# Side-chain swaps in a minibinder against UPF0398 protein LRB_898

The target was UPF0398 protein LRB_898 from Ligilactobacillus.

Target sequence: MRLWITGYRSYELGIFNDNDPKVAVIKYCLENNLNSLLEKGLEWVITGGQLGTEQWALEVAEKIAMTNFELKTSLMYPFSEFGSNWKEDKKIKLKELEENCDFSAKVSSRPYESPQQLRNYQRFMLEHTEGCLLLYDKENEGKSRYDYEAILRHQENNDYFLQTIDMFDLQDASEQYQETQSYGLHSDDSLL

Starting binder sequence: NIDWAKLSPADREDLRNSEVIVRVLKESIRRVRAAERAAGVKGMSEETYDKDHRRDMERQARQ

In silico complex, binder last:
């Protein structure tokens, strides 16, 4: 199974650096979902380079791939010169993520010019995946709404897997994550 | 760099399958880019989507 992962940009979640405690919770939630999908035959994580969900998912997938040879990663940019006007530390991070992927390419050969490039990218991602893991909440749609709507239309004529991570799921993950940190502090030496 | 002699038969098959997927992706990209050269990237007006995306790009650049 090839999985498209996308969702909120970091600024949409009020996250402005990866030291924010919410990032650890989001990555924990992503890791649990990916480990579950590995048991169901996950072979590829395919995502873009957007700050937030896409980069966090790629980091988590690369970590899992270090001990799971069957898992491959792909960074697919929607257009050329993606991220070229970002701050230097963000460009360096993106280049690191790209270098660590099994495959990376730009779908459009042009810089961003029109939303047609985004529609072509959505179609490309849907055509080359069997499902999507999407950070999306219908009460706070953000940029994820465009991808959510494209997925729903694709499902009208295709057997396509969609799993959303909403704000309830993130709250549940936060509680579970806190328990893992508490057990690490309160465990005896036999568990270390 | 992968050492094929050290891979299990299952790992060799996984790697072959991944190479096929990469080839399919590359061919699909060539078709998208060929369509762009022939017809451009300007489609029907999606002014809201365009405006939202340009704002998104600006917000990410400032982060």
């Amino acid at each position: 199974m090839r999985l498209w992962i996308t969702g909120y940009r970091s600024y949409e979640l009020g996250i402005f650096n990866d030291n924010d405690p919410k990032v650890a919770v989001i990555k924990y939630c992503l890791e649990n979902n990916l480990n579950s999908l590995l048991e169901k035959g996950l072979e590829w994580v395919i995502t873009g380079g957007q700050l937030g969900t896409e980069q966090w998912a790629l980091e988590v997938a690369e970590k899992i791939a270090m001990t799971n040879f069957e898992l491959k990663t792909s960074l697919m940019y929607p257009f050329s010169e993606f991220g070229s006007n970002w701050k230097e530390d963000k460009k360096i991070k993106l280049k690191e993520l790209e270098e660590n992927c099994d495959f990376s390419a730009k779908v459009s050969s042009r810089p961003y010019e029109s939303p047609q490039q985004l529609r072509n990218y959505q179609r490309f991602m849907l055509e080359h995946t069997e499902g999507c893991l999407l950070l999306y909440d219908k009460e706070n749609e953000g940029k994820s709404r465009y991808d959510y709507e494209a997925i729903l239309r694709h499902q009208e004529n295709n057997d396509y897997f969609l799993q959303t991570i909403d704000m309830f799921d993130l709250q549940d993950a936060s509680e579970q994550y806190q328990e893992t940190q508490s057990y690490g502090l309160h465990s005896d030496d036999s568990l270390l | 760099n992968i050492d094929w002699a050290k891979l299990s038969p299952a790992d060799r098959e996984d790697l072959r399958n991944s190479e096929v997927i990469v080839r399919v992706l590359k061919e699909s990209i060539r078709r998208v880019r060929a369509a762009e050269r022939a017809a451009g990237v300007k489609g029907m007006s999606e002014e809201t989507y365009d405006k939202d995306h340009r704002r998104d790009m600006e917000r990410q650049a400032r982060q």

Every structure and binding outcome here is a computed prediction, not a measurement.

## D50→L + Q63→F

Relative to the starting design, D50→L + Q63→F was predicted to destabilize the complex greatly. The binder's D50, in helix 3, had hydrogen-bonded to target Y112, and its terminal Q63 to target S10 and the backbone of I15. Leucine and phenylalanine side chains cannot make such bonds, which may explain the loss, but the variant could not be placed reliably. The starting design remained the current lead.

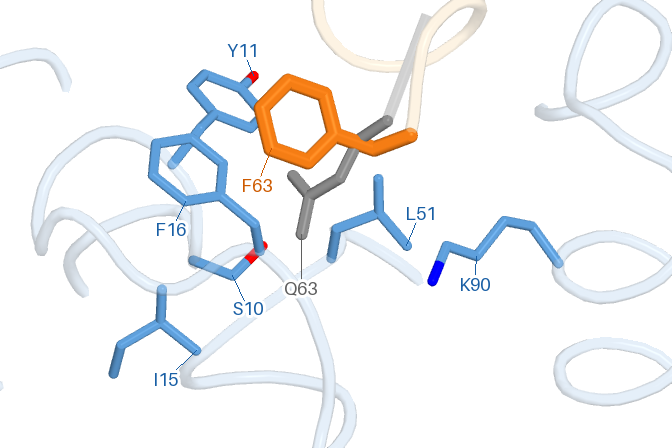
Q63→F near target S10, I15, F16 and L51, with the old side chain gray, the new one orange and target residues blue. These views use one predicted model apiece and draw its polar contacts as dashes; only those that persist from model to model count as bonds in the text.

## I29→Q + R62→Y

Strong destabilization was predicted for I29→Q + R62→Y. In helix 2, binder I29 had nestled against target M76, F103 and F124, a greasy patch probably ill suited to a polar amide. Binder R62 had bonded to target K87 through its own backbone, which tyrosine could in principle also do. No trustworthy binding arrangement emerged to test either idea.

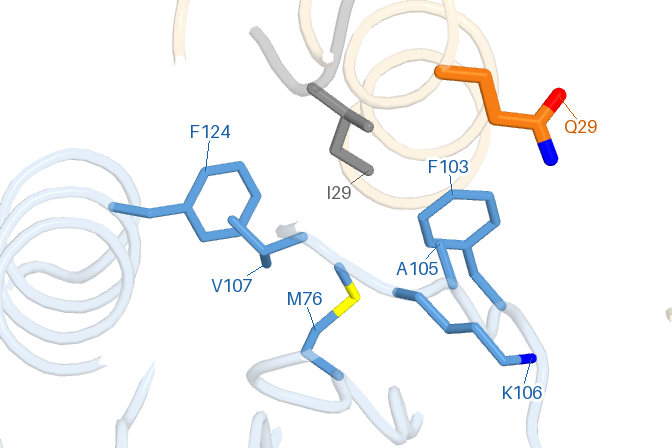
I29→Q laid onto the earlier pose, beside target M76, F103 and F124.

## I29→E + V41→L

The variant I29→E + V41→L was predicted to destabilize the complex severely. Glutamate would have brought a charge into the same hydrophobic patch, and stripping water from a charge is costly. Leucine added bulk where the binder's V41 loop met target E113, S114 and Q117. Either could have hurt, and the binder's position was left uncertain.

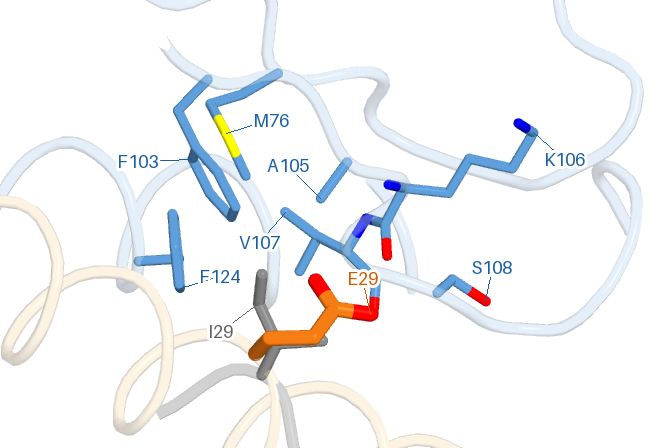
I29→E laid onto the earlier pose, near target M76, F103, V107 and F124.

## D50→T + A61→V

Together, D50→T + A61→V were predicted to make the complex far less stable. Binder T50 lost the hydrogen bond to target Y112 and only grazed P115, while V61 rested against target N85 as alanine had. The binder's Y49 also lost its bond to target Q122. These contacts pointed toward position 50, although the swaps were not tested separately.

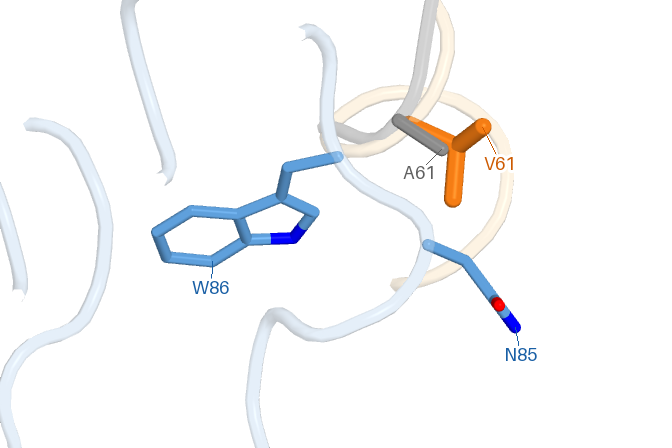
A61→V beside target N85 and W86.

## D11→E + A61→G

The pair D11→E + A61→G was predicted to destabilize the complex. In helix 1, binder E11 kept the contact with target F69. G61, lacking alanine's methyl group, merely brushed target N85, W86 and K87, and binder M57 lost touch with target F79. Glycine also tends to loosen helices, so the end of helix 3 may have suffered.

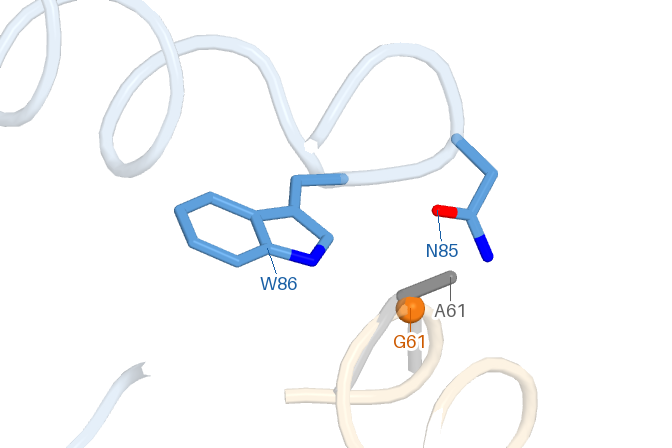
A61→G next to target N85 and W86.

## Y49→D + D50→M

A less stable complex was predicted for Y49→D + D50→M. The binder's Y49 had lain against target P115, L118, R119 and Y146 and hydrogen-bonded to Q122, whereas the short aspartate reached only P115. Binder M50 touched target S114 and P115 without bonding to Y112, and binder D52 lost its salt bridge to target R145. Removing the broad aromatic surface plausibly contributed to the loss.

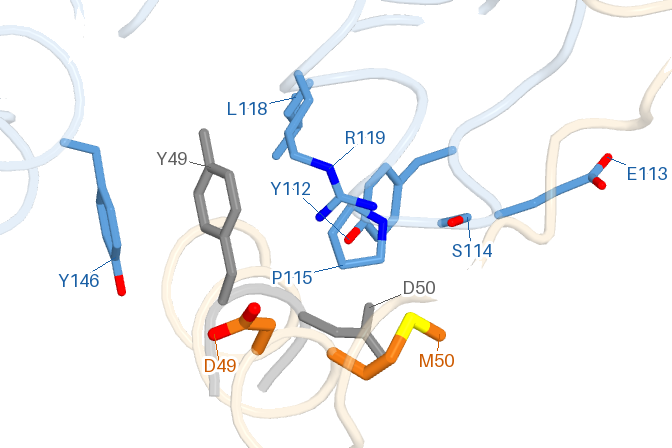
Y49→D + D50→M among target Y112, P115, L118, R119 and Y146.

## V41→R + H53→L

With V41→R + H53→L, the predicted destabilization was large. Binder H53 had fitted among target F79, Y112 and L118, where a flat ring may sit better than a branched leucine. Arginine put a long, charged chain in place of the loop's compact valine. The binder had no dependable placement, so the cause stayed open.

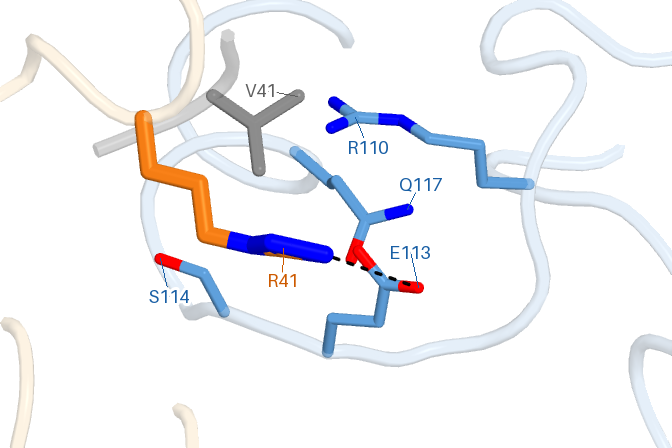
V41→R near target R110, E113, S114 and Q117.

## E36→P + Y49→F

E36→P + Y49→F was predicted to destabilize the complex sharply. The binder's E36 had hydrogen-bonded to target S108 and S109 and, through its backbone, to R110. Proline lacks the carboxylate and could distort helix 2, while F49 lacks the hydroxyl for bonding to target Q122. Without a credible model of the bound variant, both explanations remained inferences.

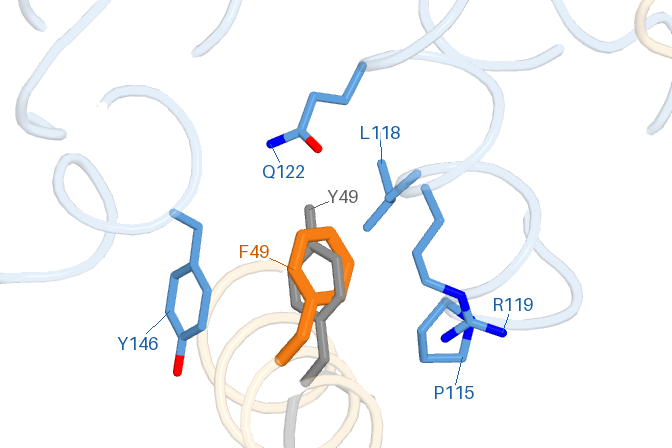
Y49→F beside target P115, L118, R119, Q122 and Y146.

## D50→L + Q60→I

The prediction for D50→L + Q60→I was a heavily destabilized complex. Binder Q60 had lain against target Y11, L51 and W86 while hydrogen-bonding to Q50 and the L51 backbone. In the variant, the binder shifted, leaving I60 without a lasting partner and L50 against target R123 and E127. The polar groups that were removed may have helped hold helix 3 in register.

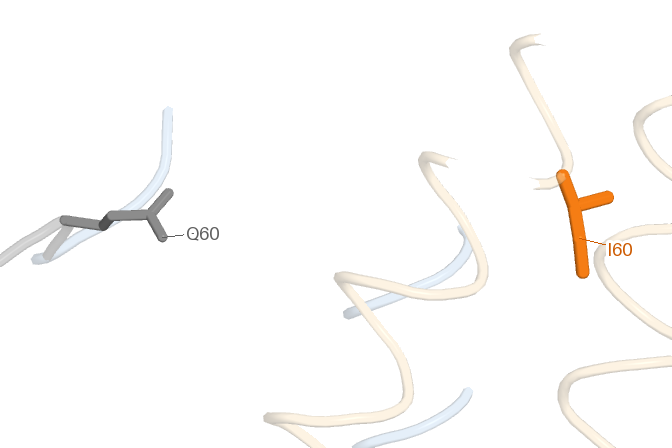
Q60→I with the old binder laid onto the new pose, where no target residue was near enough to draw.

## K26→R + E36→I

Combining K26→R + E36→I was predicted to destabilize the complex substantially. Arginine preserved the positive charge of binder K26, which had touched target F103. Isoleucine was the more drastic swap, since its side chain could not bond to target S108 and S109. That made it the likelier culprit, though no reliable structure was obtained.

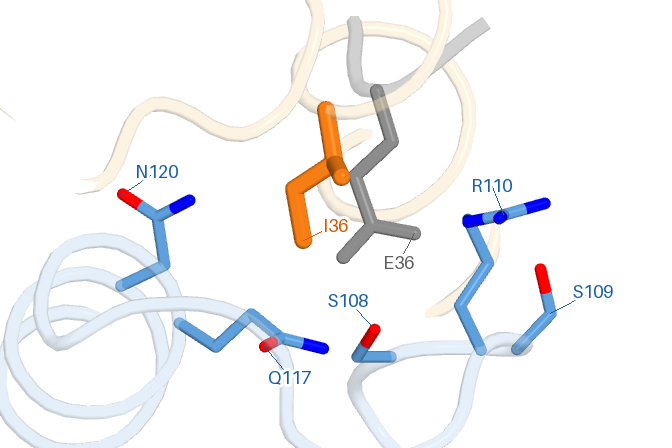
E36→I near target S108, S109 and R110.

## R54→Y + Q60→W

A major loss of stability was predicted for R54→Y + Q60→W. Binder Y54 kept touching target Y112 and added F79 and F82, but gave up arginine's bond to the E113 backbone. Binder W60 leaned on target Y11 and F16 without glutamine's hydrogen bonds, and the salt bridge from binder E46 to target R119 disappeared. Extra aromatic surface apparently did not repay the lost polar contacts.

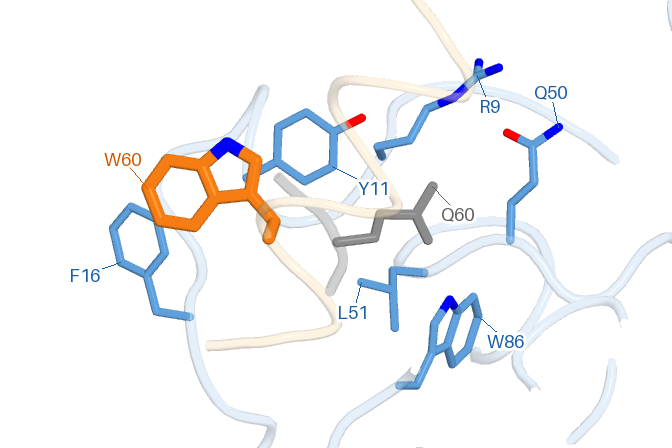
Q60→W among target Y11, F16, Q50, L51 and W86.

## I21→F + Y49→W

The variant I21→F + Y49→W was predicted to stabilize the complex and became the current lead. In helix 2, binder F21 retained isoleucine's contacts with target R2 and W44 and extended to I46 and H128. In helix 3, W49 still covered target P115, L118, R119 and Y146, and now pressed against Q122 instead of hydrogen-bonding to it. The larger side chains probably filled their sites more fully, though neither could be credited alone. Both swaps were carried forward.

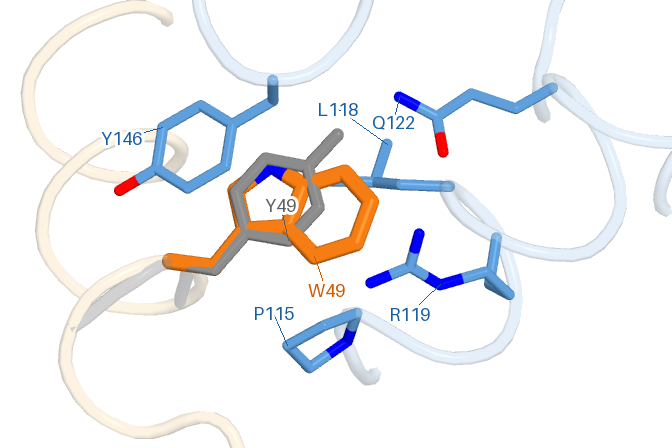
Y49→W among target P115, L118, R119, Q122 and Y146.

## F21→Y + A61→L

Against the current lead, F21→Y + A61→L was predicted to destabilize the complex greatly. Binder Y21 traded packing against target H128 for a hydrogen bond to its backbone, and L61 stayed on target N85. Elsewhere, binder D14, S18 and S28 lost contact with target E70, K72 and F124, respectively. The modest changes at the swapped positions did not themselves explain so large a drop.

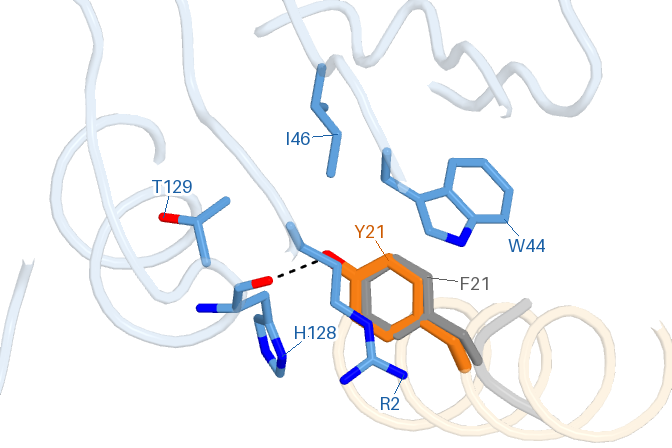
F21→Y beside target R2, W44, I46 and H128.

## F21→E + E36→T

For F21→E + E36→T, the complex was predicted to be much less stable. Binder E21 hydrogen-bonded to target W44, but surrendered the ring's packing and sat near the negatively charged target E43, which probably repelled it. The shorter T36 bonded to target N120 in place of S108, S109 and R110. Both swaps could have contributed.

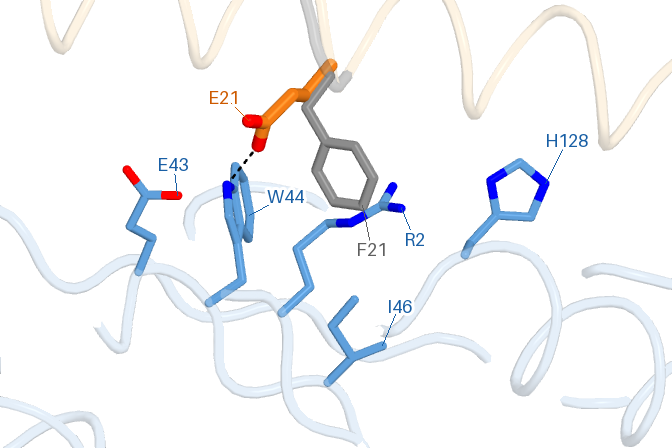
F21→E near target R2, E43, W44 and H128.

## V41→T + Q63→V

V41→T + Q63→V was predicted to leave stability essentially unchanged, and neither swap was kept. Binder T41, similar in shape to valine, preserved the contacts with target S114 and Q117 and hydrogen-bonded to E113. Binder V63 lost glutamine's hydrogen bonds but lay against target Y11, F16 and L51. Either those terminal bonds mattered little, or gains and losses canceled.

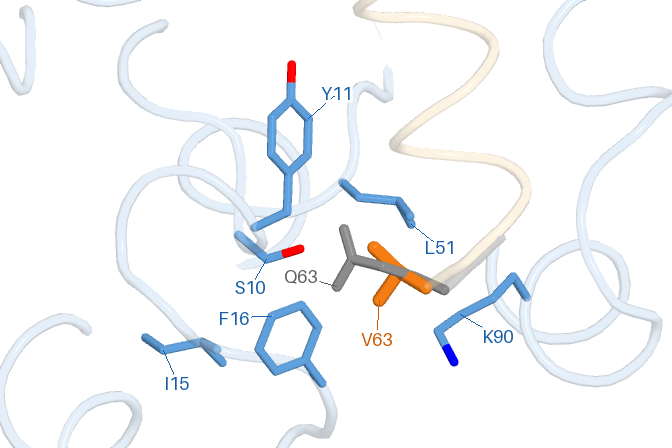
Q63→V beside target S10, Y11, F16 and L51.

## S18→P + E46→N

Stabilization of the complex was predicted for S18→P + E46→N, and this variant became the current lead. The binder's pose changed. Its S18 had touched target W44 and K72, whereas P18 lay against target Q171, S174 and E175. Binder F21 moved onto target K22, V25, L170 and S174, and binder L7 and D11 left target F69.

In helix 3, N46 stayed on target P115 and replaced the salt bridge to R119 with a hydrogen bond. Proline is often tolerated at the start of a helix, and its rigidity may have favored the new placement of helix 2, but the paired swaps left that unproven.

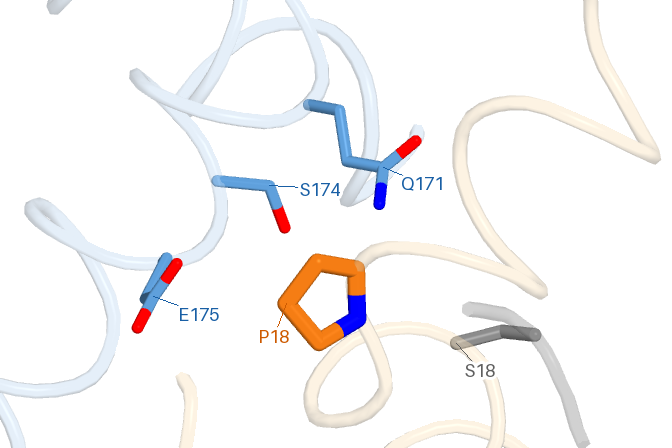
S18→P with the old binder laid onto the new pose, beside target Q171, S174 and E175.

## F21→L + N46→D

Predicted stability held about level with F21→L + N46→D, so the current lead stood. Binder L21 kept target K22 and V25 but no longer reached L170 or S174, while D46 restored a salt bridge to target R119. The charge pair may have offset the reduced packing, or both positions may have been tolerant in this pose.

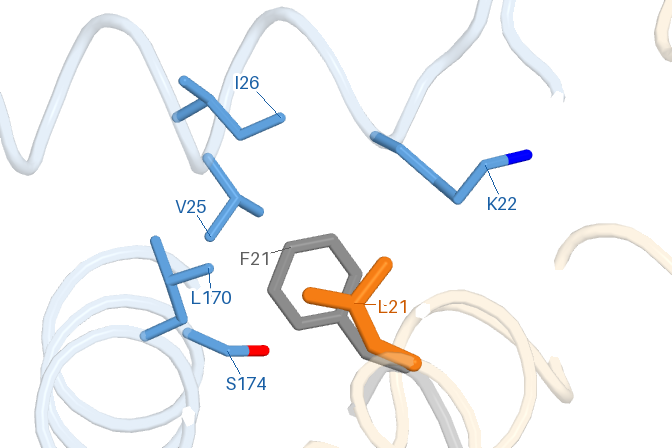
F21→L near target K22, V25, L170 and S174.

## D14→I + E36→D

The swaps D14→I + E36→D were predicted to stabilize the complex, and both were kept. Binder D14 had lacked a consistent partner in the new pose, whereas I14 rested against target K22, whose side chain has a nonpolar stem. Binder E36 had formed salt bridges with target K143 and R145 but also sat near the acidic E12. The shorter D36 kept the K143 bridge without approaching E12. Added packing, reduced repulsion or both could explain the gain.

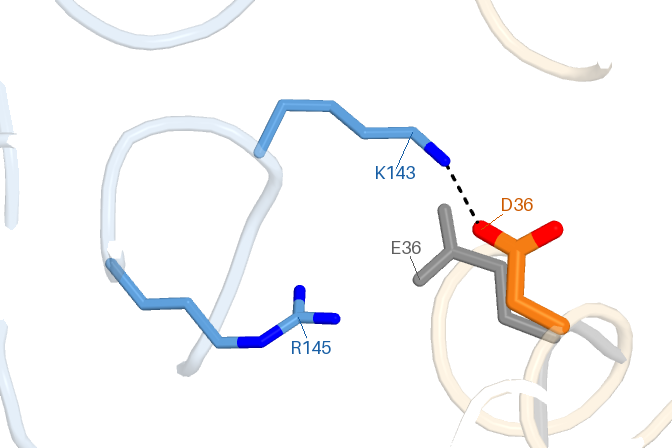
E36→D beside target K143 and R145.

## The best design

The best design overall carried D14→I + S18→P + I21→F + E36→D + E46→N + Y49→W and was predicted to form a far more stable complex than the starting design. Its interface was modeled with confidence, with helix 3 on largely its original site and helix 2 on a different surface.

Final binder sequence: NIDWAKLSPADREILRNPEVFVRVLKESIRRVRAADRAAGVKGMSNETWDKDHRRDMERQARQ

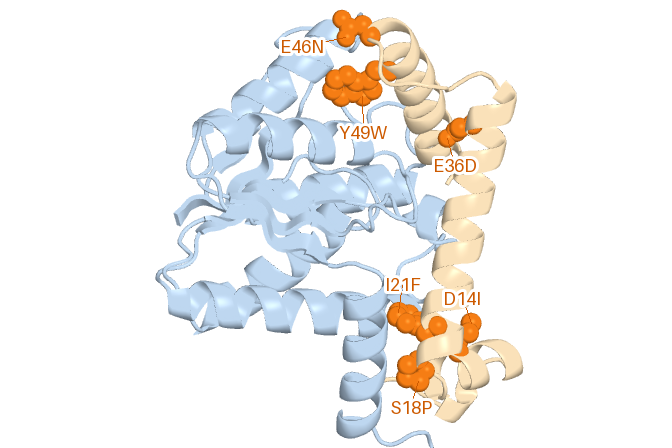
The whole final complex, with the target pale blue, the binder pale orange and side chains that differ from the start as orange spheres.

## What this target wants from a binder

The predictions favored an anchor on binder helix 3 that combined rings with well-placed polar groups. Tryptophan at 49 covered target L118, R119 and Y146, and histidine at 53 sat among target F79, Y112 and L118. Aspartate at 50 bonded to target Y112, aspartates at 52 and 56 met the target's basic K143, R145 and R9, and glutamine at 60 bonded to target Q50 and L51. Every variant that altered binder position 50, 53, 60 or 61 fared worse, though always with a second swap present. Positions 52 and 56 were never varied.

On helices 1 and 2, the favored pose used nonpolar side chains at binder positions 14, 18, 21 and 29, spread over target L13, K22, V25, L170 and S174, plus a short acid at 36 facing target K143. Leucine at 21 with aspartate at 46 was tolerated, as was threonine at 41 with valine at 63 in the earlier pose.

The predictions argued against replacing the hydrogen-bonding groups at binder positions 50 and 60 with hydrophobic bulk, or shrinking 49 to an acid. In the earlier pose, they also disfavored variants with polar groups at 21 or 29, or without an acid at 36. Because helix 2 later changed partners, those last cautions may apply only to the surface it first occupied.